How does a protein grip a surface that is partly greasy and partly bare backbone? The target here, a MoaD/ThiS family protein from Flavobacteriales, offers nonpolar side chains on its strands and, beside them, a tail ending in a pair of glycines. Nonpolar groups can be covered by a partner of matching shape, but glycine has no side chain to hold, and backbone that is shielded from water needs new hydrogen-bond partners.

The target sequence is: MPTKVLSFGMLSEITGSEFSVSAEDTKALESELFDRFPKLSEIKFAIAVNKKIVHEKTPLSQTDEIALMPPYSGG

The starting binder, a nanobody (VHH), is: QVQLVESGGGLVQPGGSLRLSCAASGFTFRSYIMNWYRQVPGQGLEWVTSIGTSGSTYYADSVKGRFTVSRDNPKSTVSLQMNSLKPEDTGVYYCMALSYTEELEVHWGQGTQVTVSS

This is the structural model for those sequences.
């Protein structure tokens, strides 16, 4: 079963604001994202799972809430 | 408690201008990315523009060159200058505050109606 992803800000112009992934962890998620949306590989973005920012490989389930956050405060 | 209150919406003819404002309270405003979204009739919520903590601006392709976002950190406000308005800009405009330095935080305003019609 697919897991829902919400993209915020400028990321939504690349991916749409809401879509689904079949990845079983956040590393597989990044691979799926870059495969489907090559322009994301040119942009730094953060991943949150259930509102927590993740930096390491994290398991995903179909009940998780995944968010992609735009690259930040510029200088 | 967090509050975001939009104002400045209204009825305007095509080609006209409006300036929206969003007054924020209850959080450290300068540490949040501020955003404008709009709900277009019959469509989902659409990202319009963002302004980062350092003032960097980002715009949806559909509004580039026509809209200008700005923030006033001492007054805890974000503004959206909308020029050359088109009927397709009609919608409810929402201010949204975003932070993810520790945990994802998303705060939405109530929205203000913008109607572009002859």
């Amino acid at each position: 079963m697919p897991t829902k992803v919400l993209s915020f800000g400028m990321l939504s112009e690349i991916t749409g604001s809401e879509f689904s992934v079949s990845a079983e962890d956040t590393k597989a998620l990044e691979s799926e994202l870059f495969d489907r949306f090559p322009k994301l590989s040119e942009i730094k973005f953060a991943i949150a799972v259930n509102k927590k920012i993740v930096h390491e490989k994290t398991p995903l389930s179909q009940t998780d809430e995944i968010a992609l956050m735009p690259p930040y405060s510029g200088g | 408690q967090v509050q975001l209150v939009e104002s400045g919406g209204g009825l305007v003819q095509p080609g006209g201008s409006l300036r929206l404002s969003c007054a924020a309270s209850g959080f450290t405003f300068r540490s949040y990315i501020m955003n404008w979204y709009r709900q277009v009739p019959g469509q989902g919520l659409e990202w319009v523009t963002s302004i980062g903590t350092s003032g960097s601006t980002y715009y949806a392709d559909s509004v580039k060159g026509r809209f200008t976002v700005s923030r006033d950190n001492p007054k805890s406000t974000v503004s959206l200058q909308m020029n050359s308005l088109k009927p397709e800009d009609t919608g409810v405009y929402y201010c949204m505050a975003l932070s993810y330095t520790e945990e994802l935080e998303v705060h939405w305003g109530q929205g203000t109606q913008v109607t572009v019609s002859s």

Numbering runs sequentially along each chain and follows no antibody scheme. All structures and outcomes here come from a structural model, so they are plausible predictions that no experiment has checked.

At the start, the binder's CDR3 loop covers the strands, with Met96 and Val106 against target Phe8, Leu104 against target Ala48, Lys51 and Met69, and Tyr100 reaching toward the tail. Binder Ile33 and Ser54 meet the tail at Tyr72 and Gly74, while framework residues Tyr37 and Trp47 lie by target Gly9. Each trial edits the best design so far, called the baseline, and is compared with it.

Trial 1 is Gly52Asp, in CDR2, and this variant is predicted to bind better. Glycine only grazes target Tyr72 and Ser73, whereas aspartate rests against both and hydrogen-bonds to the Ser73 backbone. A short polar side chain seems well placed to satisfy the exposed tail, even though binder Leu104 loses touch with target Ala48. Asp52 joins the baseline.

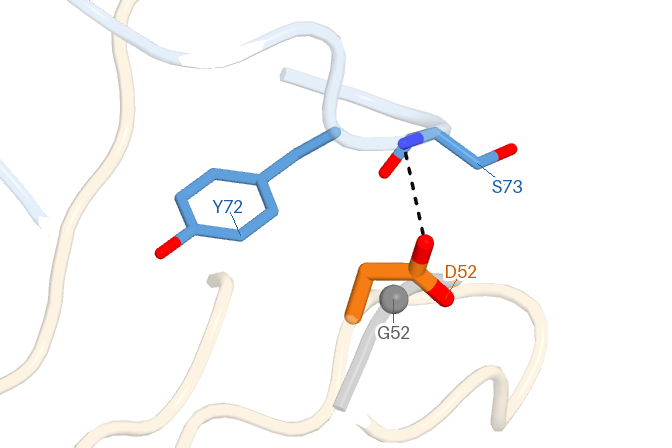
Gly52Asp beside target Tyr72 and Ser73, with the old side chain in gray, the new one in orange and the target's residues in blue. Dashes in these pictures mark polar contacts in a single prediction; only those that persist from model to model count as bonds in the text.

Trial 2 pairs Ile33Thr in CDR1 with Asp52Gln, and predicted binding is greatly weakened. The smaller, more polar Thr33 gives up isoleucine's contact with target Tyr72, and Gln52 merely brushes target Pro71 and Ser73, without the backbone hydrogen bond. Binder Ser50 and Leu98 also let go of Tyr72. The tail appears to lose support from several sides, though the blame cannot be divided between the edits.

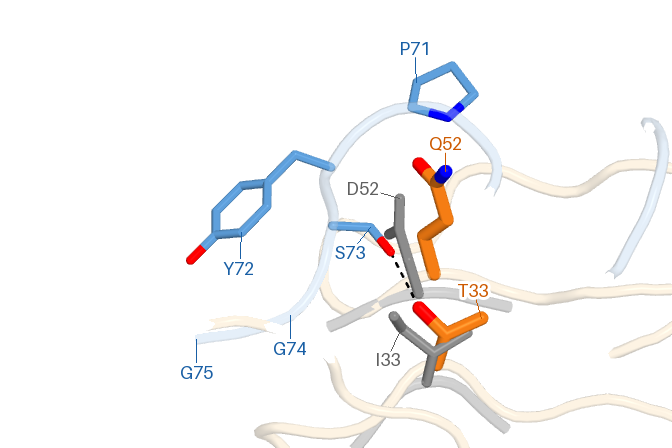
Asp52Gln and Ile33Thr, with the target's tail from Pro71 to Gly75.

In trial 3, the CDR3 variant Leu98Ile is expected to perform worse than the baseline. Leucine lies against target Tyr72, while isoleucine, which branches closer to the backbone, meets target Phe8. In this design, trading a hold on the tail for one on the strand is apparently a poor exchange, and Leu98 stays.

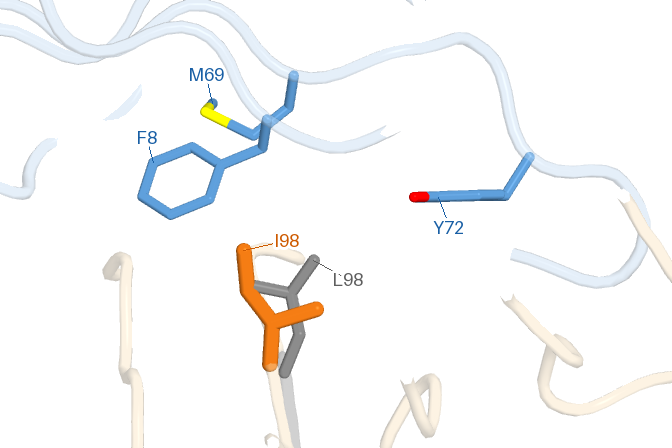
Leu98Ile among target Phe8, Met69 and Tyr72.

Trial 4 combines Asn35Glu in CDR1 with Glu103Gln in CDR3, which is predicted to make a better binder. Asn35 skims target Tyr72, and the longer glutamate also comes lightly against target Phe8 and Gly9. Gln103 leans on target Lys51 as glutamate did, now without a charge. Elsewhere, binder Leu104 regains target Ala48 and Leu98 leaves Tyr72. These small shifts do not clearly explain the gain, and both edits are carried forward together.

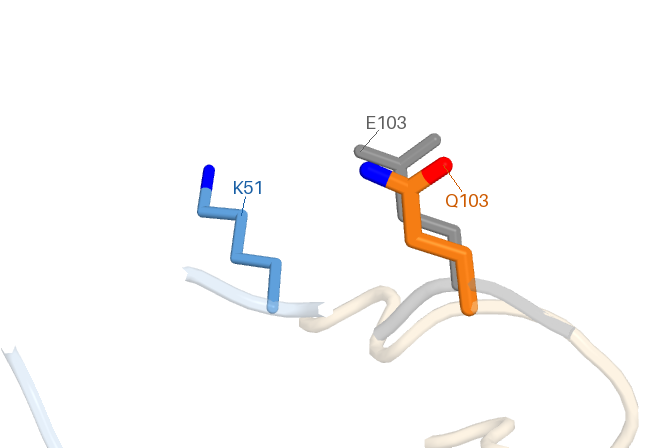
Glu103Gln next to target Lys51.

Trial 5 swaps in Tyr100Trp, which should leave a weaker binder, according to the prediction. Both rings cover target Ala46, Ile53, Met69 and Gly75, but only tyrosine hydrogen-bonds to the backbone of target Pro70 and Tyr72. Binder Thr53 also loses its backbone pairing with target Ser73, and Leu104 slips off Ala48. Here the larger ring seems to add nothing that repays the lost bonds.

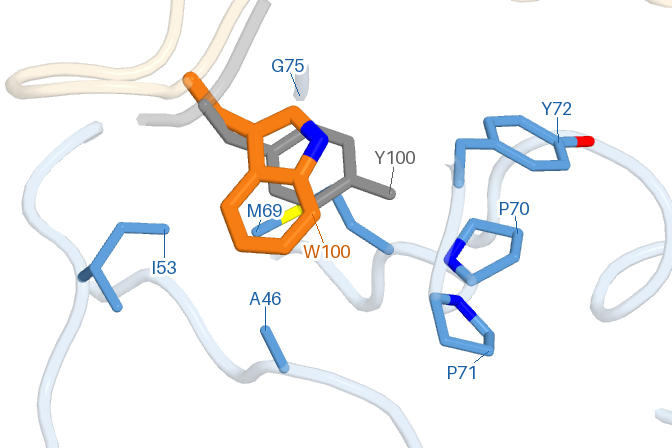
Tyr100Trp with target Ala46, Ile53, Met69 and the nearby tail.

Trial 6 puts Asp52Glu and Tyr100Lys in the binder, which is predicted to bind more poorly than the baseline. Glu52 rests on target Tyr72 in place of bonding to Ser73. Lys100, flexible and charged, abandons the nonpolar patch that tyrosine covered and only grazes target Gly75. New hydrogen bonds from binder Glu102 to target His55, and from Gln103 to the Lys51 backbone, evidently do not compensate.

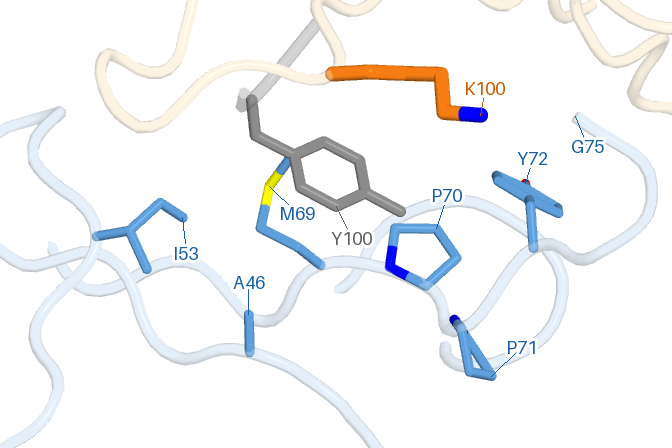
Tyr100Lys with target Ala46, Ile53, Met69 and tail residues including Gly75.

Trial 7 returns to Leu98Ile, and the variant's interface is computed to bind better. In the present baseline, which carries Glu35 and Gln103, leucine has already moved from target Tyr72 to Phe8, so isoleucine keeps the same partner. Binder Ile33 gains contact with target Ser73, while Tyr100 loses its bond to the Tyr72 backbone. The edit that hurt in trial 3 may help now because position 98 has no tail contact left to surrender. Ile98 enters the baseline.

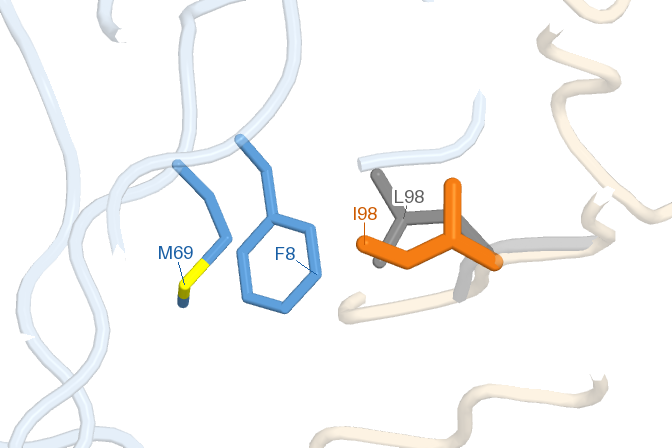
Leu98Ile near target Phe8 and Met69.

Trial 8 tries Tyr100Trp on this new baseline, and the prediction is weakened binding. Tryptophan keeps target Met69, Pro70 and Gly75 and adds Ile53, but drops tyrosine's hydrogen bond to the Pro70 backbone. Binder Thr53 also eases away from target Ser73. With these neighbors, the extra nonpolar coverage does not seem to offset a looser hold on the tail.

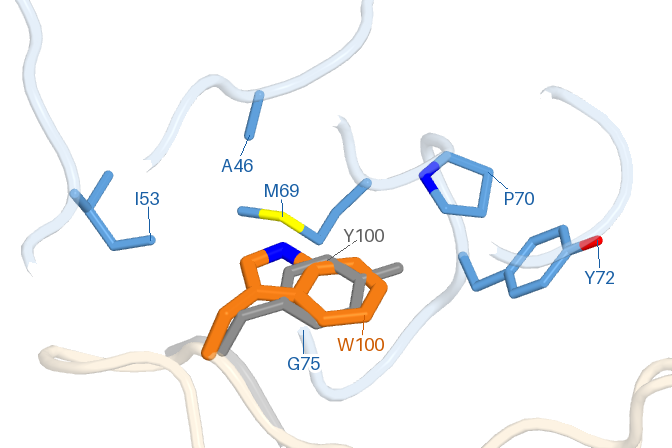
Tyr100Trp among target Ile53, Met69, Pro70 and Gly75.

In trial 9, the variant with Ile33Leu and Asp52Asn is predicted to perform far worse than the baseline. Ile33 spans target Tyr72, Ser73 and Gly74, but leucine meets Pro70 instead. Asn52 bonds to the backbone of target Gly74 in place of Ser73. The whole binder shifts, with its Ser31 and Thr53 finding the Tyr72 backbone as Ser50 loses that residue. Even conservative edits, made together, can apparently knock the tail out of register.

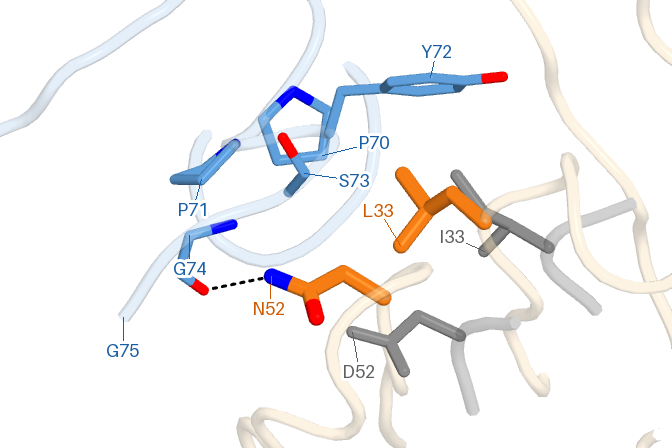
Ile33Leu and Asp52Asn along the target's tail, from Pro70 to Gly75.

Trial 10 makes Ser99Leu and Thr101Ser in CDR3, and the modelled result is a much poorer binder. Ser99 lightly touches target Gly74, while leucine finds no lasting partner. Thr101 sits against Gly74, but serine, a methyl group smaller, only brushes target Ile53. Binder Ile33 also loses Ser73 and Gly74. Despite new hydrogen bonds from binder Glu35 and Asp52, uncovering the end of the tail probably costs too much.

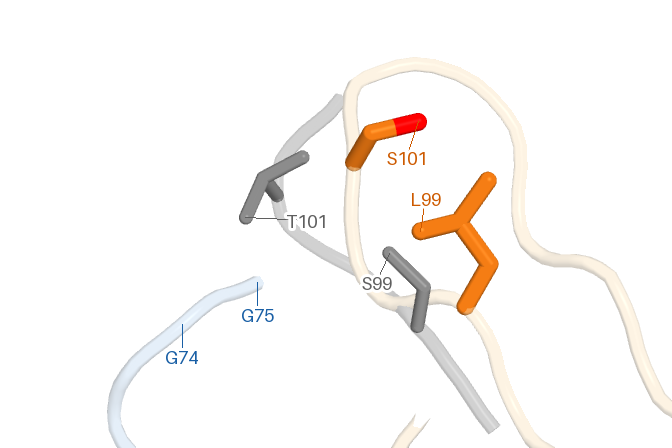
Thr101Ser and Ser99Leu near target Gly74 and Gly75.

Swapping in Ser54Lys, in trial 11, is expected to leave an about equally good binder. Lysine lies along target Ser73, which serine hardly reaches, but it makes no hydrogen bond or charge pair. Such contact from a flexible CDR2 side chain may be worth little, and the baseline keeps Ser54.

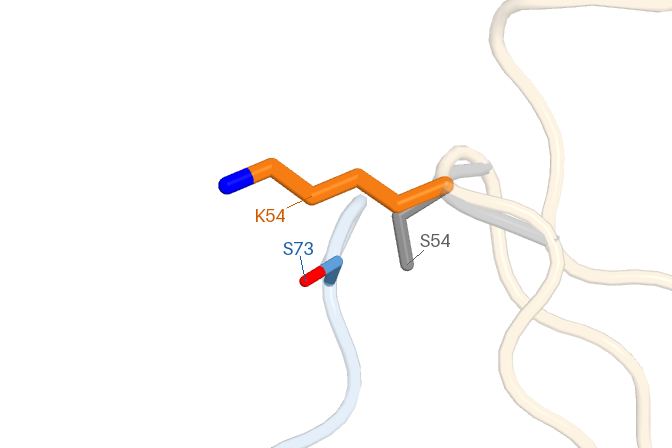
Ser54Lys beside target Ser73.

Trial 12 places Ser99Thr in the binder, and predicted binding is roughly on par with the baseline. Threonine turns a glancing contact with target Gly74 into a hydrogen bond to its backbone. That bond may simply replace one to water, and the edit is not adopted here.

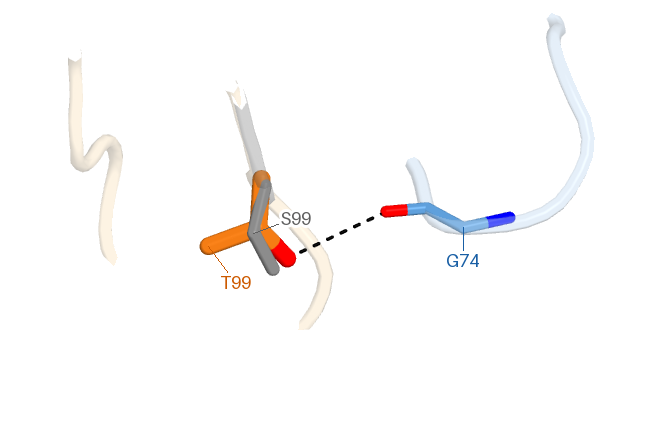
Ser99Thr beside target Gly74.

For the Ser56Thr variant of trial 13, the interface is predicted to bind much as before. Neither side chain at this CDR2 position keeps any contact with the target, so the added methyl group presumably has nothing to act on. Ser56 remains.

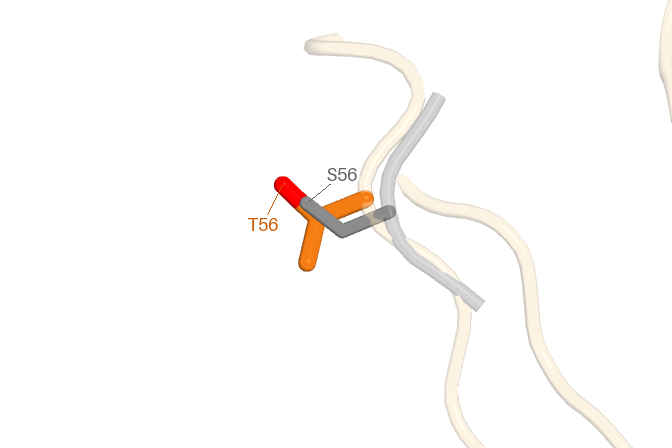
Ser56Thr, with no target residue close enough to draw.

Trial 14 tests Asp52Glu alone, and computed binding is weakened. Glutamate looks well connected, resting on target Tyr72 and bonding to Ser73 and the Gly74 backbone. However, binder Thr53 loses its hydrogen bonds to the Ser73 backbone, and Ile33 loses contact with that residue. The extra methylene seems to win bonds for one side chain at the expense of its neighbors, so Asp52 stays.

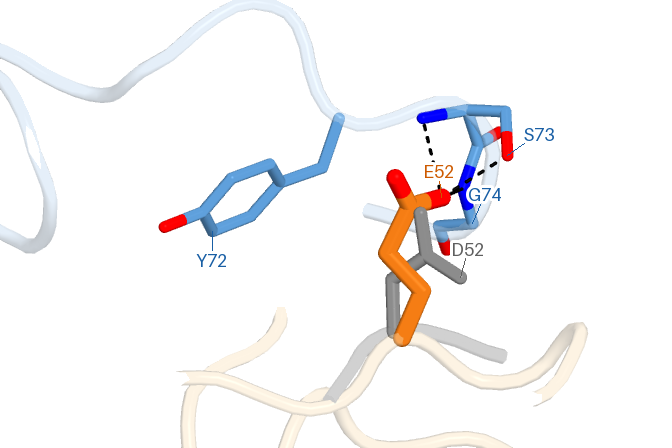
Asp52Glu with target Tyr72, Ser73 and Gly74.

In trial 15, the variant carrying Ile33His and Tyr100Val is expected to perform far below the baseline. Histidine retains only target Tyr72 from the stretch that isoleucine covered. Valine, short and unable to hydrogen-bond through its side chain, loses tyrosine's hold on target Met69, Pro70 and Gly75. Binder Thr53 comes unpaired from Ser73 too. Either edit could be responsible, since each removes support from the tail.

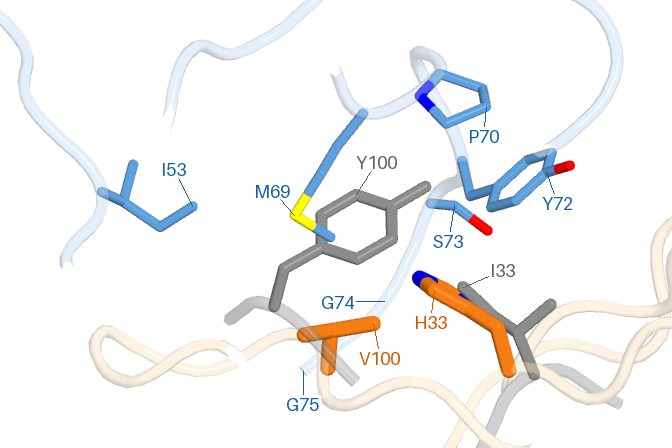
Tyr100Val and Ile33His with target Ile53, Met69, Pro70 and Tyr72 to Gly75.

Trial 16 brings Ser50Tyr and Asp52Asn to CDR2, and is predicted to leave a far poorer binder. Tyr50 reaches target Gly9 and Met10 and still touches Tyr72, but lacks serine's hydrogen bond to it. Asn52 moves from target Ser73 to Tyr72, while binder Ile33 loses Ser73 and Gly74, and Thr53 its backbone pairing. The bulky ring may crowd the tail, although the asparagine could also contribute.

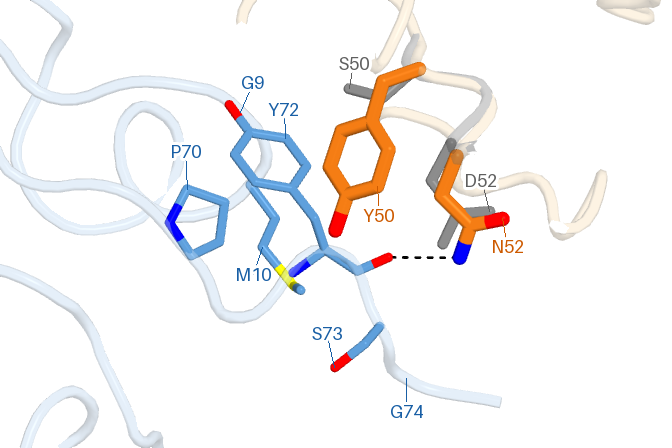
Ser50Tyr and Asp52Asn with target Gly9, Met10, Pro70 and Tyr72 to Gly74.

Swapping in Thr53Val, in trial 17, leaves predicted binding about the same. Valine has threonine's shape without its hydroxyl, so it loses the side-chain bonds to the backbone of target Ser73 and Gly74. It still nestles against both and keeps the backbone-to-backbone bond with Ser73, which suggests that these matter more than the hydroxyl. The baseline retains Thr53.

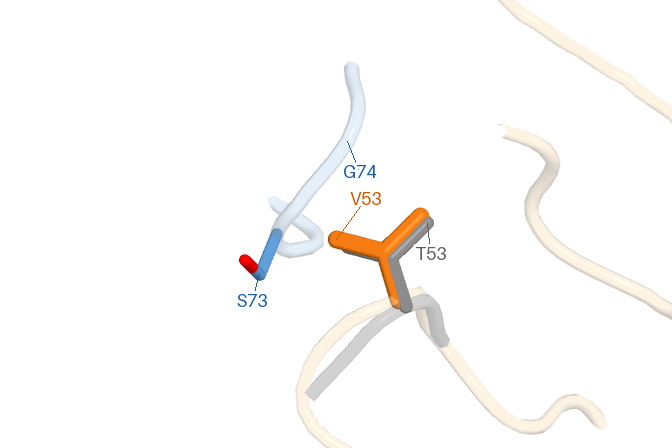
Thr53Val against target Ser73 and Gly74.

Trial 18 puts Ser99Thr, Tyr100Trp and Val106Tyr together in CDR3, giving what is expected to be a better binder than the baseline. Thr99 bonds to the target's Gly74 backbone, Trp100 trades the Pro70 hydrogen bond for contact with target Ile53, and Tyr106 sets an aromatic ring against target Phe8 where valine sat. Binder Glu35 gains a bond to the Gly9 backbone, while Leu104 loses Ala48. On this same baseline, Ser99Thr alone was neutral and Tyr100Trp alone unfavorable. That points to Tyr106 or to cooperation among the edits, but Val106Tyr is never tested by itself. All three are kept.

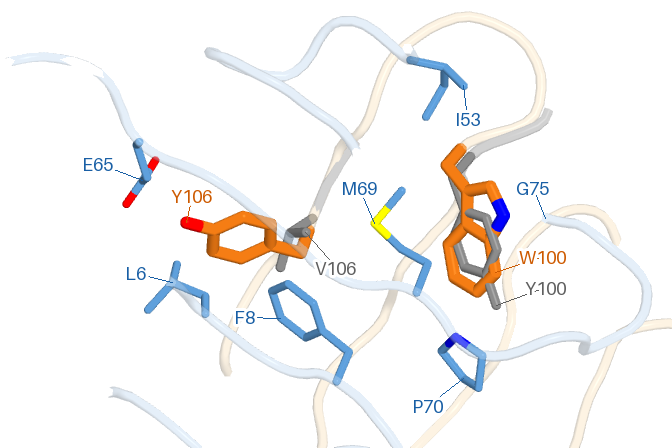
Tyr100Trp and Val106Tyr with target Leu6, Phe8, Ile53, Glu65, Met69, Pro70 and Gly75.

This design is the best overall, carrying Asn35Glu, Gly52Asp, Leu98Ile, Ser99Thr, Tyr100Trp, Glu103Gln and Val106Tyr. It is predicted to bind far better than the starting nanobody, and its interface is modelled with confidence.

The final sequence is: QVQLVESGGGLVQPGGSLRLSCAASGFTFRSYIMEWYRQVPGQGLEWVTSIDTSGSTYYADSVKGRFTVSRDNPKSTVSLQMNSLKPEDTGVYYCMAITWTEQLEYHWGQGTQVTVSS

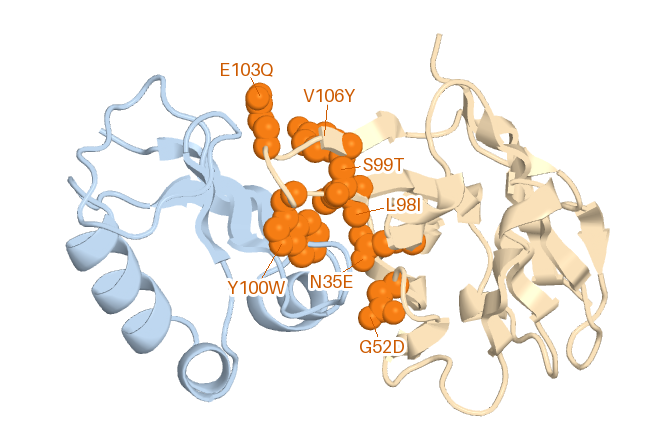
The whole final complex, with the target in pale blue, the binder in pale orange and the side chains that differ from the start as orange spheres.

Above all, the predictions favor a binder that holds the target's tail, from Tyr72 to Gly75, in register. That means a branched nonpolar Ile33 along it, a small Ser50 bonding to Tyr72, a short Asp52 bonding to the Ser73 backbone, and threonine or valine at binder position 53 pairing backbone to backbone. Small polar residues at 99, with threonine at 101, suit the terminal glycines.

On the strands, the predictions favor nonpolar cover, with binder Met96, Ile98 and Tyr106 around target Phe8, and Leu104 against Lys51 and Met69. Position 100 does best with an aromatic ring over target Met69 and Pro70, though tryptophan comes out ahead only in the company of Thr99 and Tyr106. Binder Glu35, Tyr37 and Trp47 complete the interface around target Gly9, while positions 54 and 56 tolerate the edits tried.

The predictions disfavor lengthening Asp52, as well as combinations that replace Ile33, enlarge Ser50, put leucine at 99 with serine at 101, or remove the ring at 100. A new contact is worth judging by what it does to its neighbors' hold on the tail, and an edit that loses in one baseline can be worth retrying in another.